Swapping Side Chains in a Nanobody Against a YCII-Related Protein

The target is a YCII-related domain-containing protein, or possibly one domain of it. The site spans helical surface, nearby loops and a beta strand. The binder is a nanobody of 122 residues. All structures and binding effects described here come from computation, and none has been measured.

Target sequence: MSGGSDRTRLYVRFAESDPAAAAQRAAQIEAHKAHLRNGEAMAEGFKILVSGPMSAVADGPSAALIIAQARSIEDVIAFSDADPFVIHGVYNRIHILSWTPTLSTISGLEPG

Starting nanobody: QVQLQESGGGLVQAGGSLRLSCAASGNTYGIYSMGWYRQAPGKEREFVAGIFWGGRLEYADSVKGRFTISRDNAKNTVYLQMNSLKPEDTAVYYCAVLQNPSPLPYVFKMYWGQGTQVTVSS

Predicted complex (target, then binder):
Amino acid sequence: MSGGSDRTRLYVRFAESDPAAAAQRAAQIEAHKAHLRNGEAMAEGFKILVSGPMSAVADGPSAALIIAQARSIEDVIAFSDADPFVIHGVYNRIHILSWTPTLSTISGLEPG
Amino acid sequence: QVQLQESGGGLVQAGGSLRLSCAASGNTYGIYSMGWYRQAPGKEREFVAGIFWGGRLEYADSVKGRFTISRDNAKNTVYLQMNSLKPEDTAVYYCAVLQNPSPLPYVFKMYWGQGTQVTVSS
């Protein structure tokens, strides 16, 4: 069968912000955005499909969600490890999981 | 979970050198990065230097060319060689790791040491 190394899957990276790192968040936000925009250079087949901050209150984001297309979870881990928000300690807890959507009306996020 | 112990801090004259060590013990499985952060009085903690995925090194601009990070994998220890120290380097230096201690689920959490004081006198 044609190789699994050419196949991509969907992954979620959910990252929780350290409330003690507000100054570092402000200092690193532009580098962080640049990292997201350049995600396709990370690895062959790698692409950020959705990215955005998450907040329950007006005091700013307490988390962020990325949905990525990648050939392996290791590519998502490598992307996350190079994120300025990870390097500078803006995020203090990070979840990376494979994801199989069962319902989607978003082009490019096909149900499995 | 991992336990981190910093050592090597102290008082040094401007222009001098110190070498910090951070030994990891306890559950050391799944350590993905190790690094140094510092906090001066009245300031937020800031990144200094780290060893990341694939051995990639990162340095804060303020320490490039003066500080060198290295790792002894056999000892689970990271070192920070600090040369040409300035009074502005005065801070508590914390070791931190990003660890996924179990392959399922993939959850990476940042763990911190107790800190070691570095004081650089003019």
């Amino acid at each position: 069968m044609s190789g699994g190394s050419d196949r991509t899957r969907l992954y979620v990276r959910f990252a929780e912000s350290d409330p003690a790192a507000a100054a570092q968040r402000a200092a690193q936000i532009e580098a962080h955005k640049a990292h997201l925009r350049n995600g396709e250079a990370m690895a062959e087949g790698f692409k950020i499909l959705v990215s955005g901050p998450m907040s329950a209150v007006a005091d700013g984001p307490s988390a962020a969600l990325i949905i990525a297309q990648a050939r392996s979870i290791e590519d998502v881990i490598a992307f996350s490890d190079a994120d300025p928000f990870v390097i500078h300690g803006v995020y203090n807890r990070i979840h990376i999981l494979s994801w199989t959507p069962t319902l989607s009306t978003i082009s490019g996020l096909e149900p499995g | 979970q991992v336990q981190l112990q910093e050592s090597g801090g102290g008082l040094v004259q401007a222009g001098g050198s110190l070498r910090l060590s951070c030994a990891a013990s306890g559950n050391t499985y799944g350590i993905y990065s190790m690094g140094w952060y510092r906090q001066a009085p009245g300031k937020e903690r800031e990144f200094v230097a780290g060893i990341f995925w694939g051995g990639r090194l990162e340095y804060a601009d303020s320490v490039k060319g003066r500080f060198t990070i290295s790792r002894d994998n056999a000892k689970n220890t990271v070192y920070l060689q600090m040369n040409s120290l300035k009074p502005e380097d005065t801070a508590v230096y914390y070791c931190a790791v990003l660890q996924n201690p179990s392959p399922l689920p993939y959850v990476f959490k940042m763990y911190w040491g107790q800190g070691t004081q570095v004081t650089v006198s003019s």

Numbering runs sequentially along each chain, without an antibody scheme. Every swap is in the binder, and each step modifies the incumbent, the best design so far.

At the start, the binder's CDR3 loop pairs backbone to backbone with target N92, I94 and I96. CDR1 and CDR2 cover the target helix bearing I77 and D81, while the framework reaches target A23, I87 and H88.

Step 1. When S to K at position 33, F to N at 52 and V to M at 107 are modeled, the complex is greatly destabilized. K33 gains a salt bridge to target D81, and M107 keeps valine's contacts with target R93 and H95. However, N52 loses target I87, and binder R56 loses its hydrogen bond to the D81 backbone. These losses may outweigh the new charge pair.

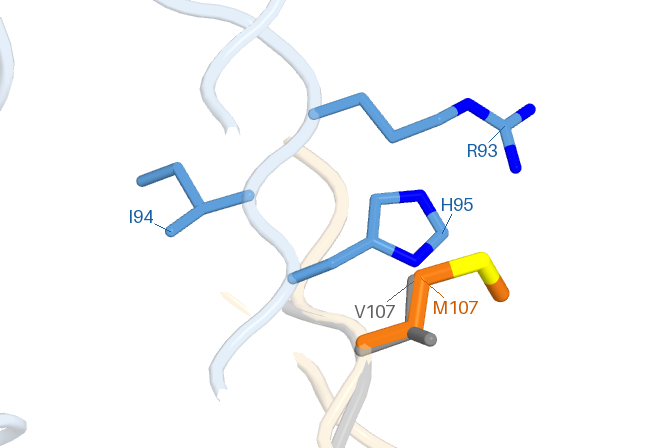
V to M at position 107 beside target R93, I94 and H95, with the old side chain gray, the new one orange and target residues blue. These views use one predicted model apiece and draw its polar contacts as dashes; the text follows the consensus of the predictions, so the two can differ.

Step 2. If R to K at position 56 and F to Y at 108 go ahead, the incumbent is predicted to remain much the better binder. The variant cannot be placed reliably on the target. Lysine offers fewer hydrogen-bond donors than the arginine that held target D81, and tyrosine brings a hydroxyl toward target I77, I94 and I96. Either could be costly.

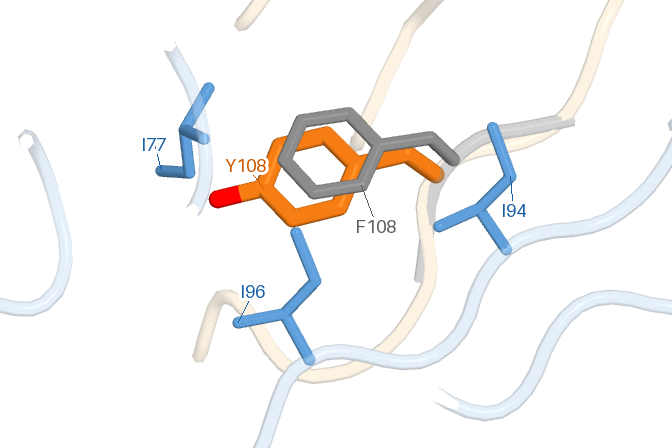
F to Y at position 108, with target I77, I94 and I96.

Step 3. Next come F to D at position 52 and Y to F at 106, and predicted binding worsens sharply. No dependable complex emerges. F52 lay against target D81 and I87, so aspartate would set a negative charge beside an acid and a hydrocarbon. That seems a likelier problem than removing the hydroxyl from Y106.

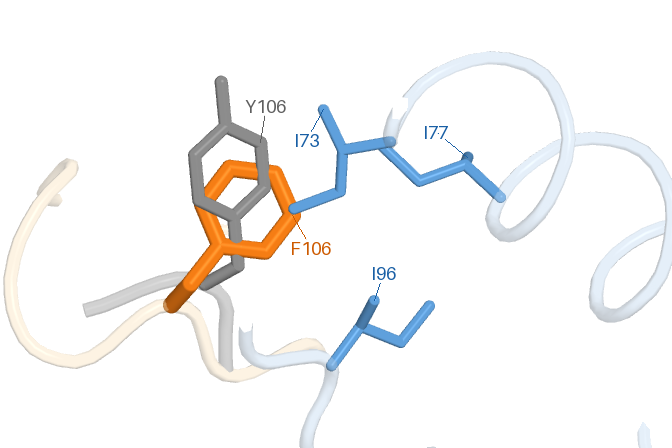
Y to F at position 106, with target I73, I77 and I96.

Step 4. The predicted effect of Y to I at position 32, F to R at 52 and R to L at 56 is a reduction in binding. R52 takes over the salt bridge and backbone hydrogen bond to target D81, while L56 makes no lasting contact. I32 touches D81 instead of target I77. Relocating the arginine preserves its bonds, but perhaps not the surrounding nonpolar fit.

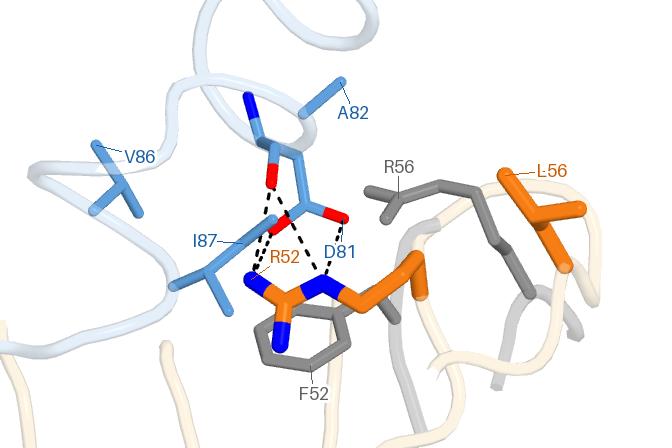
F to R at position 52 and R to L at 56, with target D81, A82, V86 and I87.

Step 5. When F to N at position 52 and M to T at 110 are introduced, predicted binding declines steeply. The binder's placement is too uncertain to assign contacts. Asparagine removes the ring from target I87, and threonine shortens the side chain that rested on target N92. Their separate costs are unknown.

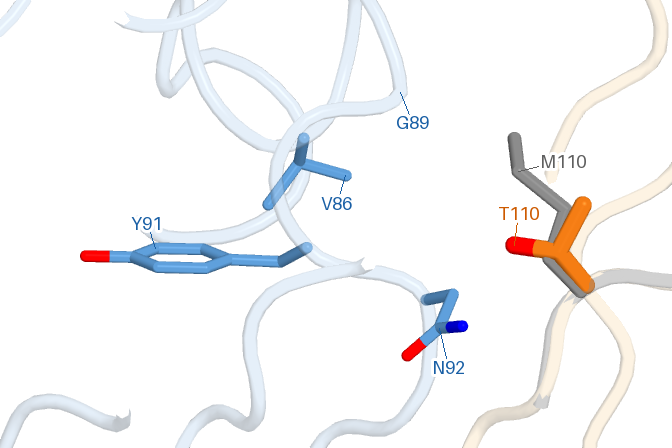
M to T at position 110, with target V86, G89, Y91 and N92.

Step 6. As a result of S to K at position 33, V to I at 107 and F to L at 108, much predicted affinity is lost. Again no reliable arrangement is found. Lysine may crowd the space near target D81, and leucine may cover the target's isoleucines less fully than phenylalanine.

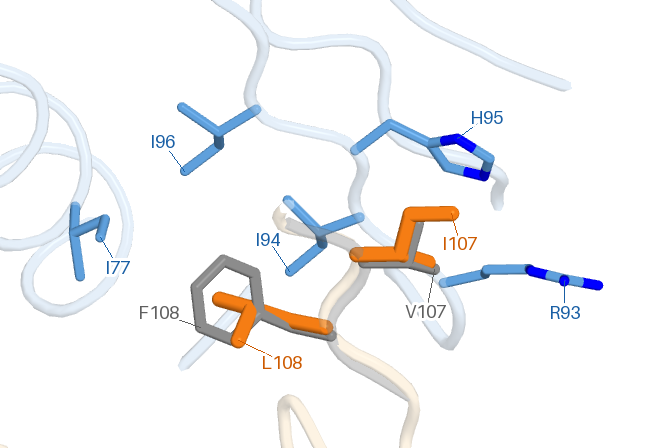
F to L at position 108 and V to I at 107, with target I77, R93, I94, H95 and I96.

Step 7. When Y to L at position 32 and K to E at 109 are modeled, the complex is stabilized. K109 held a positive charge near target R93, whereas E109 forms a salt bridge with it. L32 keeps target I77 and adds D81. Relief of repulsion is a plausible cause, although the swaps are not tested apart. Both enter the incumbent.

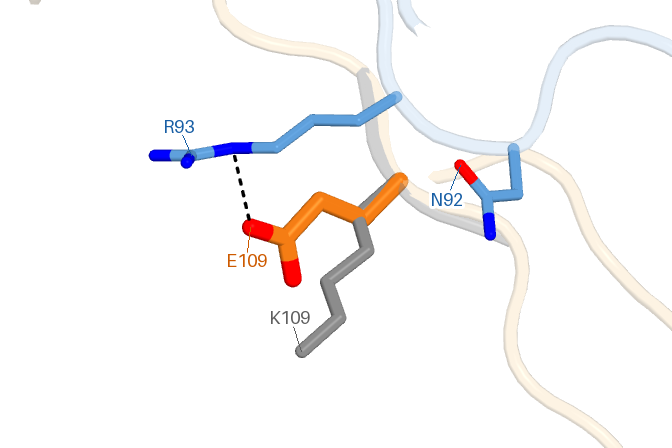
K to E at position 109, with target N92 and R93.

Step 8. With L to T at position 32, F to I at 52 and V to Y at 107, the incumbent is expected to stay the better binder. Y107 adds a hydrogen bond to target R93, but T32 loses target I77 and I52 loses target I87. Binder R56 also releases target D81 and A82. The smaller side chains apparently leave the helical surface less well covered.

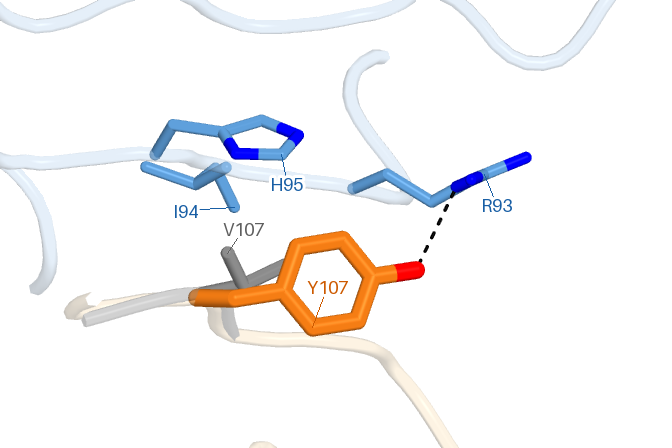
V to Y at position 107, with target R93, I94 and H95.

Step 9. For S to R at position 33 and Y to R at 106, the prediction is much worse binding. R33 hydrogen-bonds to the backbone of target V86 and I87, and R106 keeps the pairing with target I96. Yet binder W53 loses its packing against target I77 and D81, and R56 loses its bond to the D81 backbone. As in step 1, a long residue at 33 may displace CDR2.

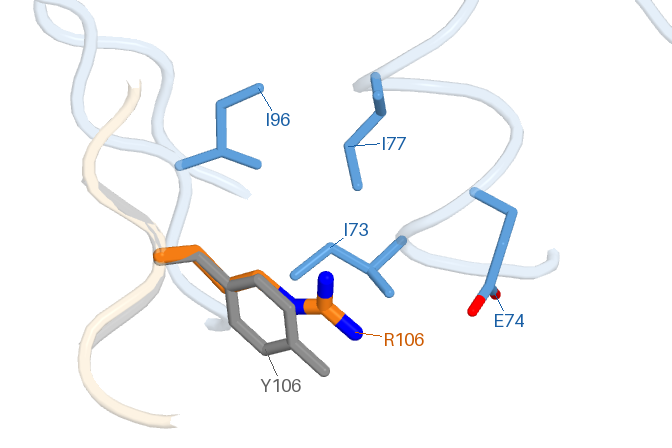
Y to R at position 106, with target I73, E74, I77 and I96.

Step 10. The computed effect of F to D at position 52 and F to Y at 108 is a large reduction in binding. The complex cannot be modeled with confidence. Both swaps add polarity beside target isoleucines, and each appeared in an earlier variant that fared similarly.

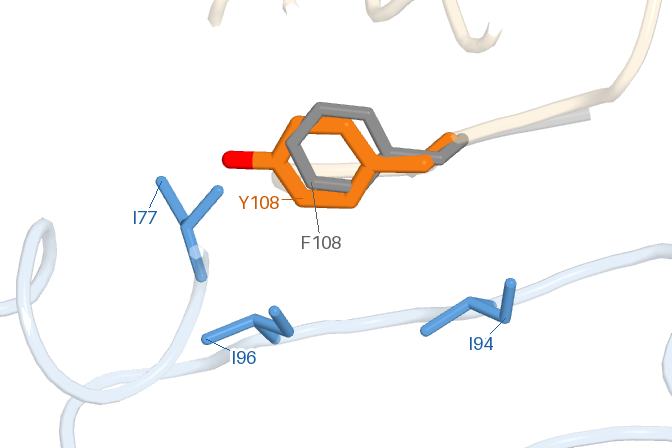
F to Y at position 108, with target I77, I94 and I96.

Step 11. When L to I at position 32 and F to W at 108 are introduced, predicted binding holds about steady. W108 retains the contacts with target I77 and I96 and the backbone bond to I94, while I32 only grazes the helix. A larger ring seems tolerable at 108, but the incumbent stays.

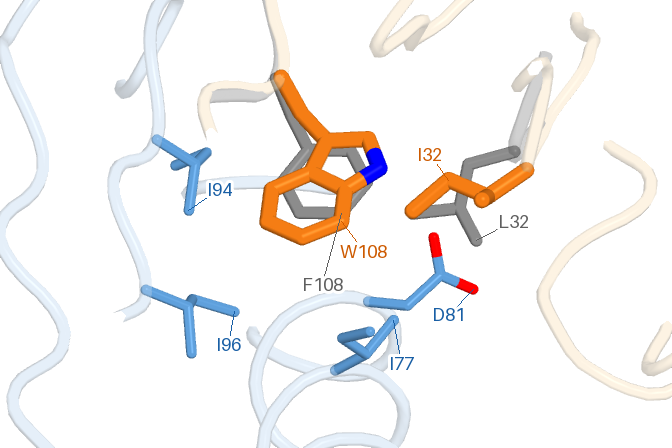
F to W at position 108 and L to I at 32, with target I77, D81, I94 and I96.

Step 12. As a result of Y to R at position 106 and F to L at 108, predicted affinity is lost. Both backbone bonds to the target strand survive. R106 trades target I73 for I77, and L108 touches target I94 instead of I77 and I96. Strand pairing alone seems insufficient, and the rings may supply useful nonpolar cover.

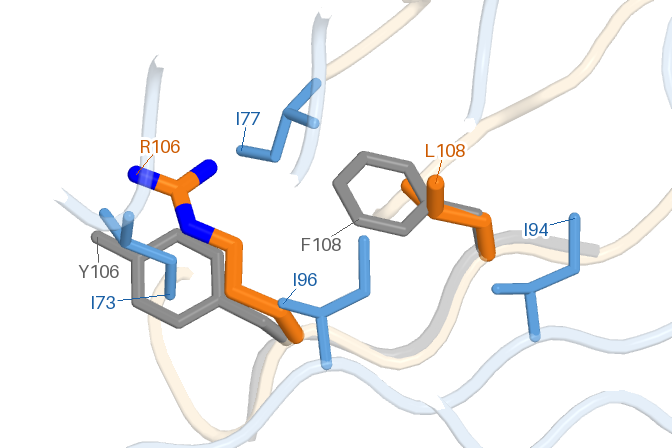
Y to R at position 106 and F to L at 108, with target I73, I77, I94 and I96.

Step 13. When F to Y at position 52, R to F at 56 and L to V at 98 are modeled, the complex is strongly destabilized. Its geometry is unresolved. Phenylalanine cannot reproduce arginine's bonds to target D81, valine may fall short of target I94, and tyrosine adds a hydroxyl near target I87.

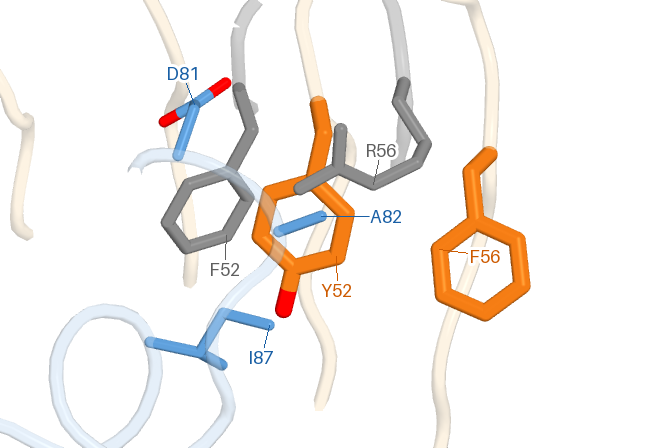
F to Y at position 52 and R to F at 56, with target D81, A82 and I87.

Step 14. If W to R at position 53 and F to W at 108 go ahead, the incumbent is predicted to bind far better than the variant. R53 forms a salt bridge with target E74, but gives up target I77, A78 and the backbone hydrogen bond with D81. Because W108 was tolerated in step 11, suspicion falls on the loss of the ring at 53.

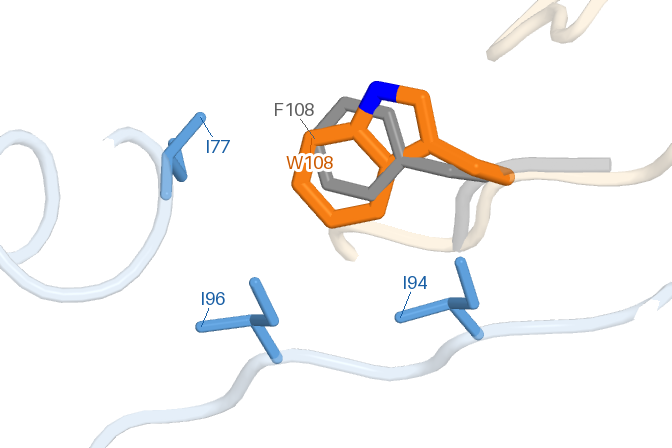
F to W at position 108, with target I77, I94 and I96.

Step 15. Next come P to F at position 105 and M to R at 110, and predicted binding improves. R110 keeps methionine's contacts with target N92 and adds hydrogen bonds to the backbone of target V86 and Y91, whose carbonyls suit arginine's donors. F105 has no persistent contact, which suggests, without proving, that R110 is responsible. Both are carried forward.

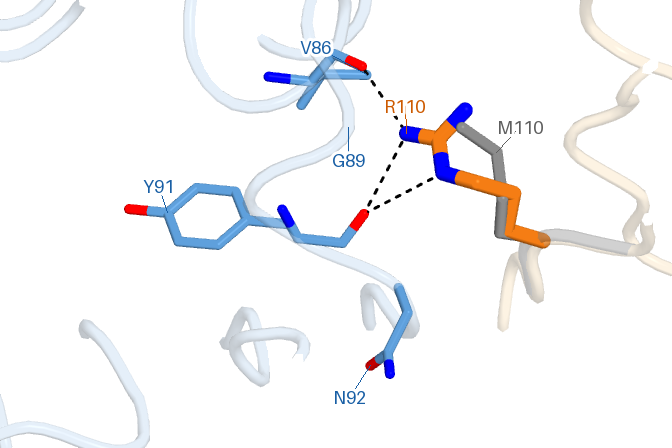
M to R at position 110, with target V86, G89, Y91 and N92.

Step 16. The modeled effect of F to L at position 52 and R to Q at 110 is a large reduction in binding. The shorter Q110 keeps target N92 but loses the bonds to V86 and Y91. L52 still touches target D81 and I87, yet binder R56 loses both its bonds to D81. Either disruption could contribute.

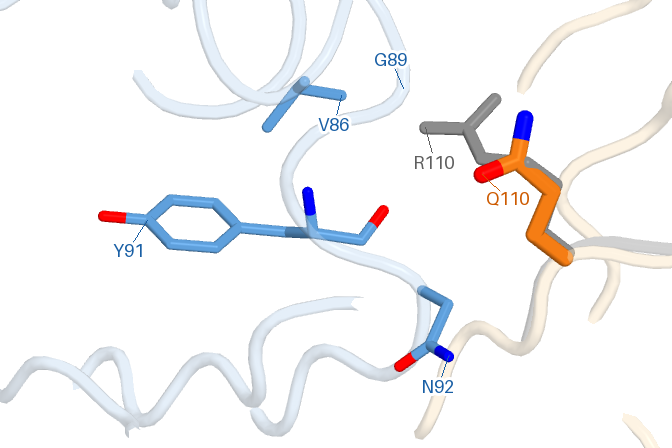
R to Q at position 110, with target V86, G89, Y91 and N92.

Step 17. When W to Y at position 53, P to T at 101 and V to I at 107 are introduced, predicted binding improves. Y53 keeps target I77, A78 and D81 but leaves E74. I107 meets target R93 and H95 as valine did, and T101 makes no regular contact. Binder F105 now reaches target L97, while R56 loses its salt bridge. The contacts do not clearly explain the gain. All three swaps join the incumbent.

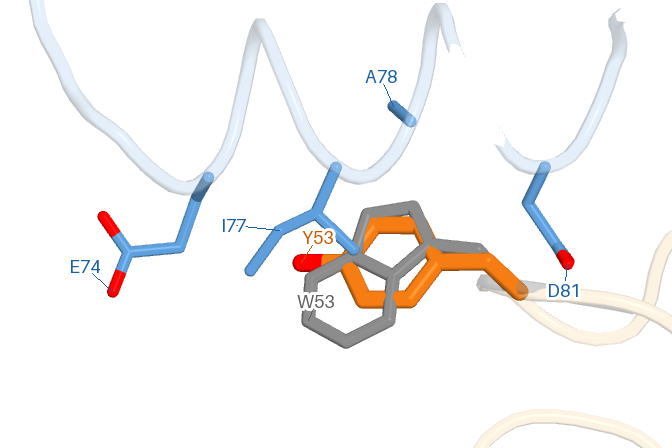
W to Y at position 53, with target E74, I77, A78 and D81.

Step 18. As a result of F to W at position 52 and E to I at 58, predicted affinity falls. Both new residues still touch target I87, but binder L32 and Y53 lose target I77, and Y53 also loses A78. The bulkier ring may push its neighbors off the helix.

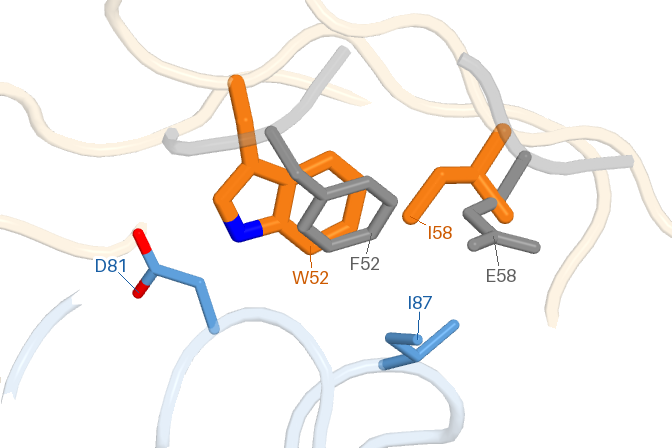
F to W at position 52 and E to I at 58, with target D81 and I87.

Step 19. When Y to F at position 53 and L to A at 98 are modeled, the complex is destabilized. F53 keeps tyrosine's contacts and adds target E74, and binder R56 regains its salt bridge. However, A98 no longer reaches target I94, and binder R110 loses its bond to target Y91. Shortening residue 98 may loosen CDR3.

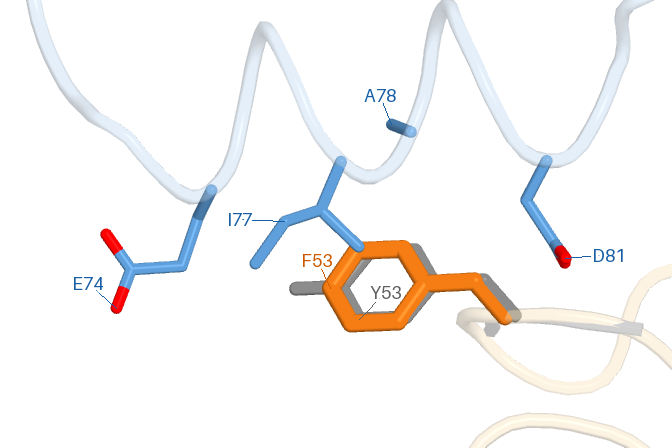
Y to F at position 53, with target E74, I77, A78 and D81.

The best design is the incumbent from step 17, carrying L32, Y53, T101, F105, I107, E109 and R110. It is predicted to bind far better than the starting nanobody, with a confidently modeled interface.

Final nanobody: QVQLQESGGGLVQAGGSLRLSCAASGNTYGILSMGWYRQAPGKEREFVAGIFYGGRLEYADSVKGRFTISRDNAKNTVYLQMNSLKPEDTAVYYCAVLQNTSPLFYIFERYWGQGTQVTVSS

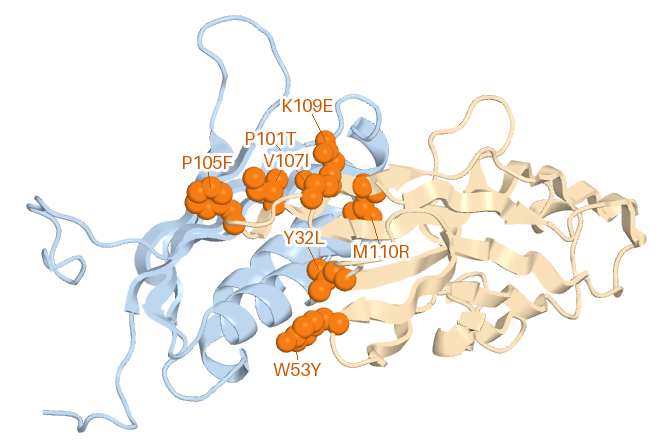
The final complex, with the target pale blue, the binder pale orange and side chains that differ from the start as orange spheres.

Because swaps always came in groups, preferences at single positions are inferences. Along the target strand, the predictions favor backbone pairing through binder positions 106, 108 and 110, with rings at 106 and 108 near target I77 and leucine at 98 against target I94. They favor a branched hydrophobic residue at 107 and arginine at 110, reaching the backbone of target V86 and Y91. Glutamate is preferred to lysine at 109 beside target R93, although the final model shows contact there without a salt bridge.

On the helical surface, the predictions favor leucine at binder position 32, phenylalanine at 52, an aromatic ring at 53 and arginine at 56 bonding to the target D81 backbone. Binder Y37, F47 and E58 complete the cover of target I87 and H88, while E44 bonds to the backbone of target A22 through Q24. The predictions disfavor long basic residues at 33, tyrosine at 108, replacing F52 and gaining a polar bond at the expense of existing packing.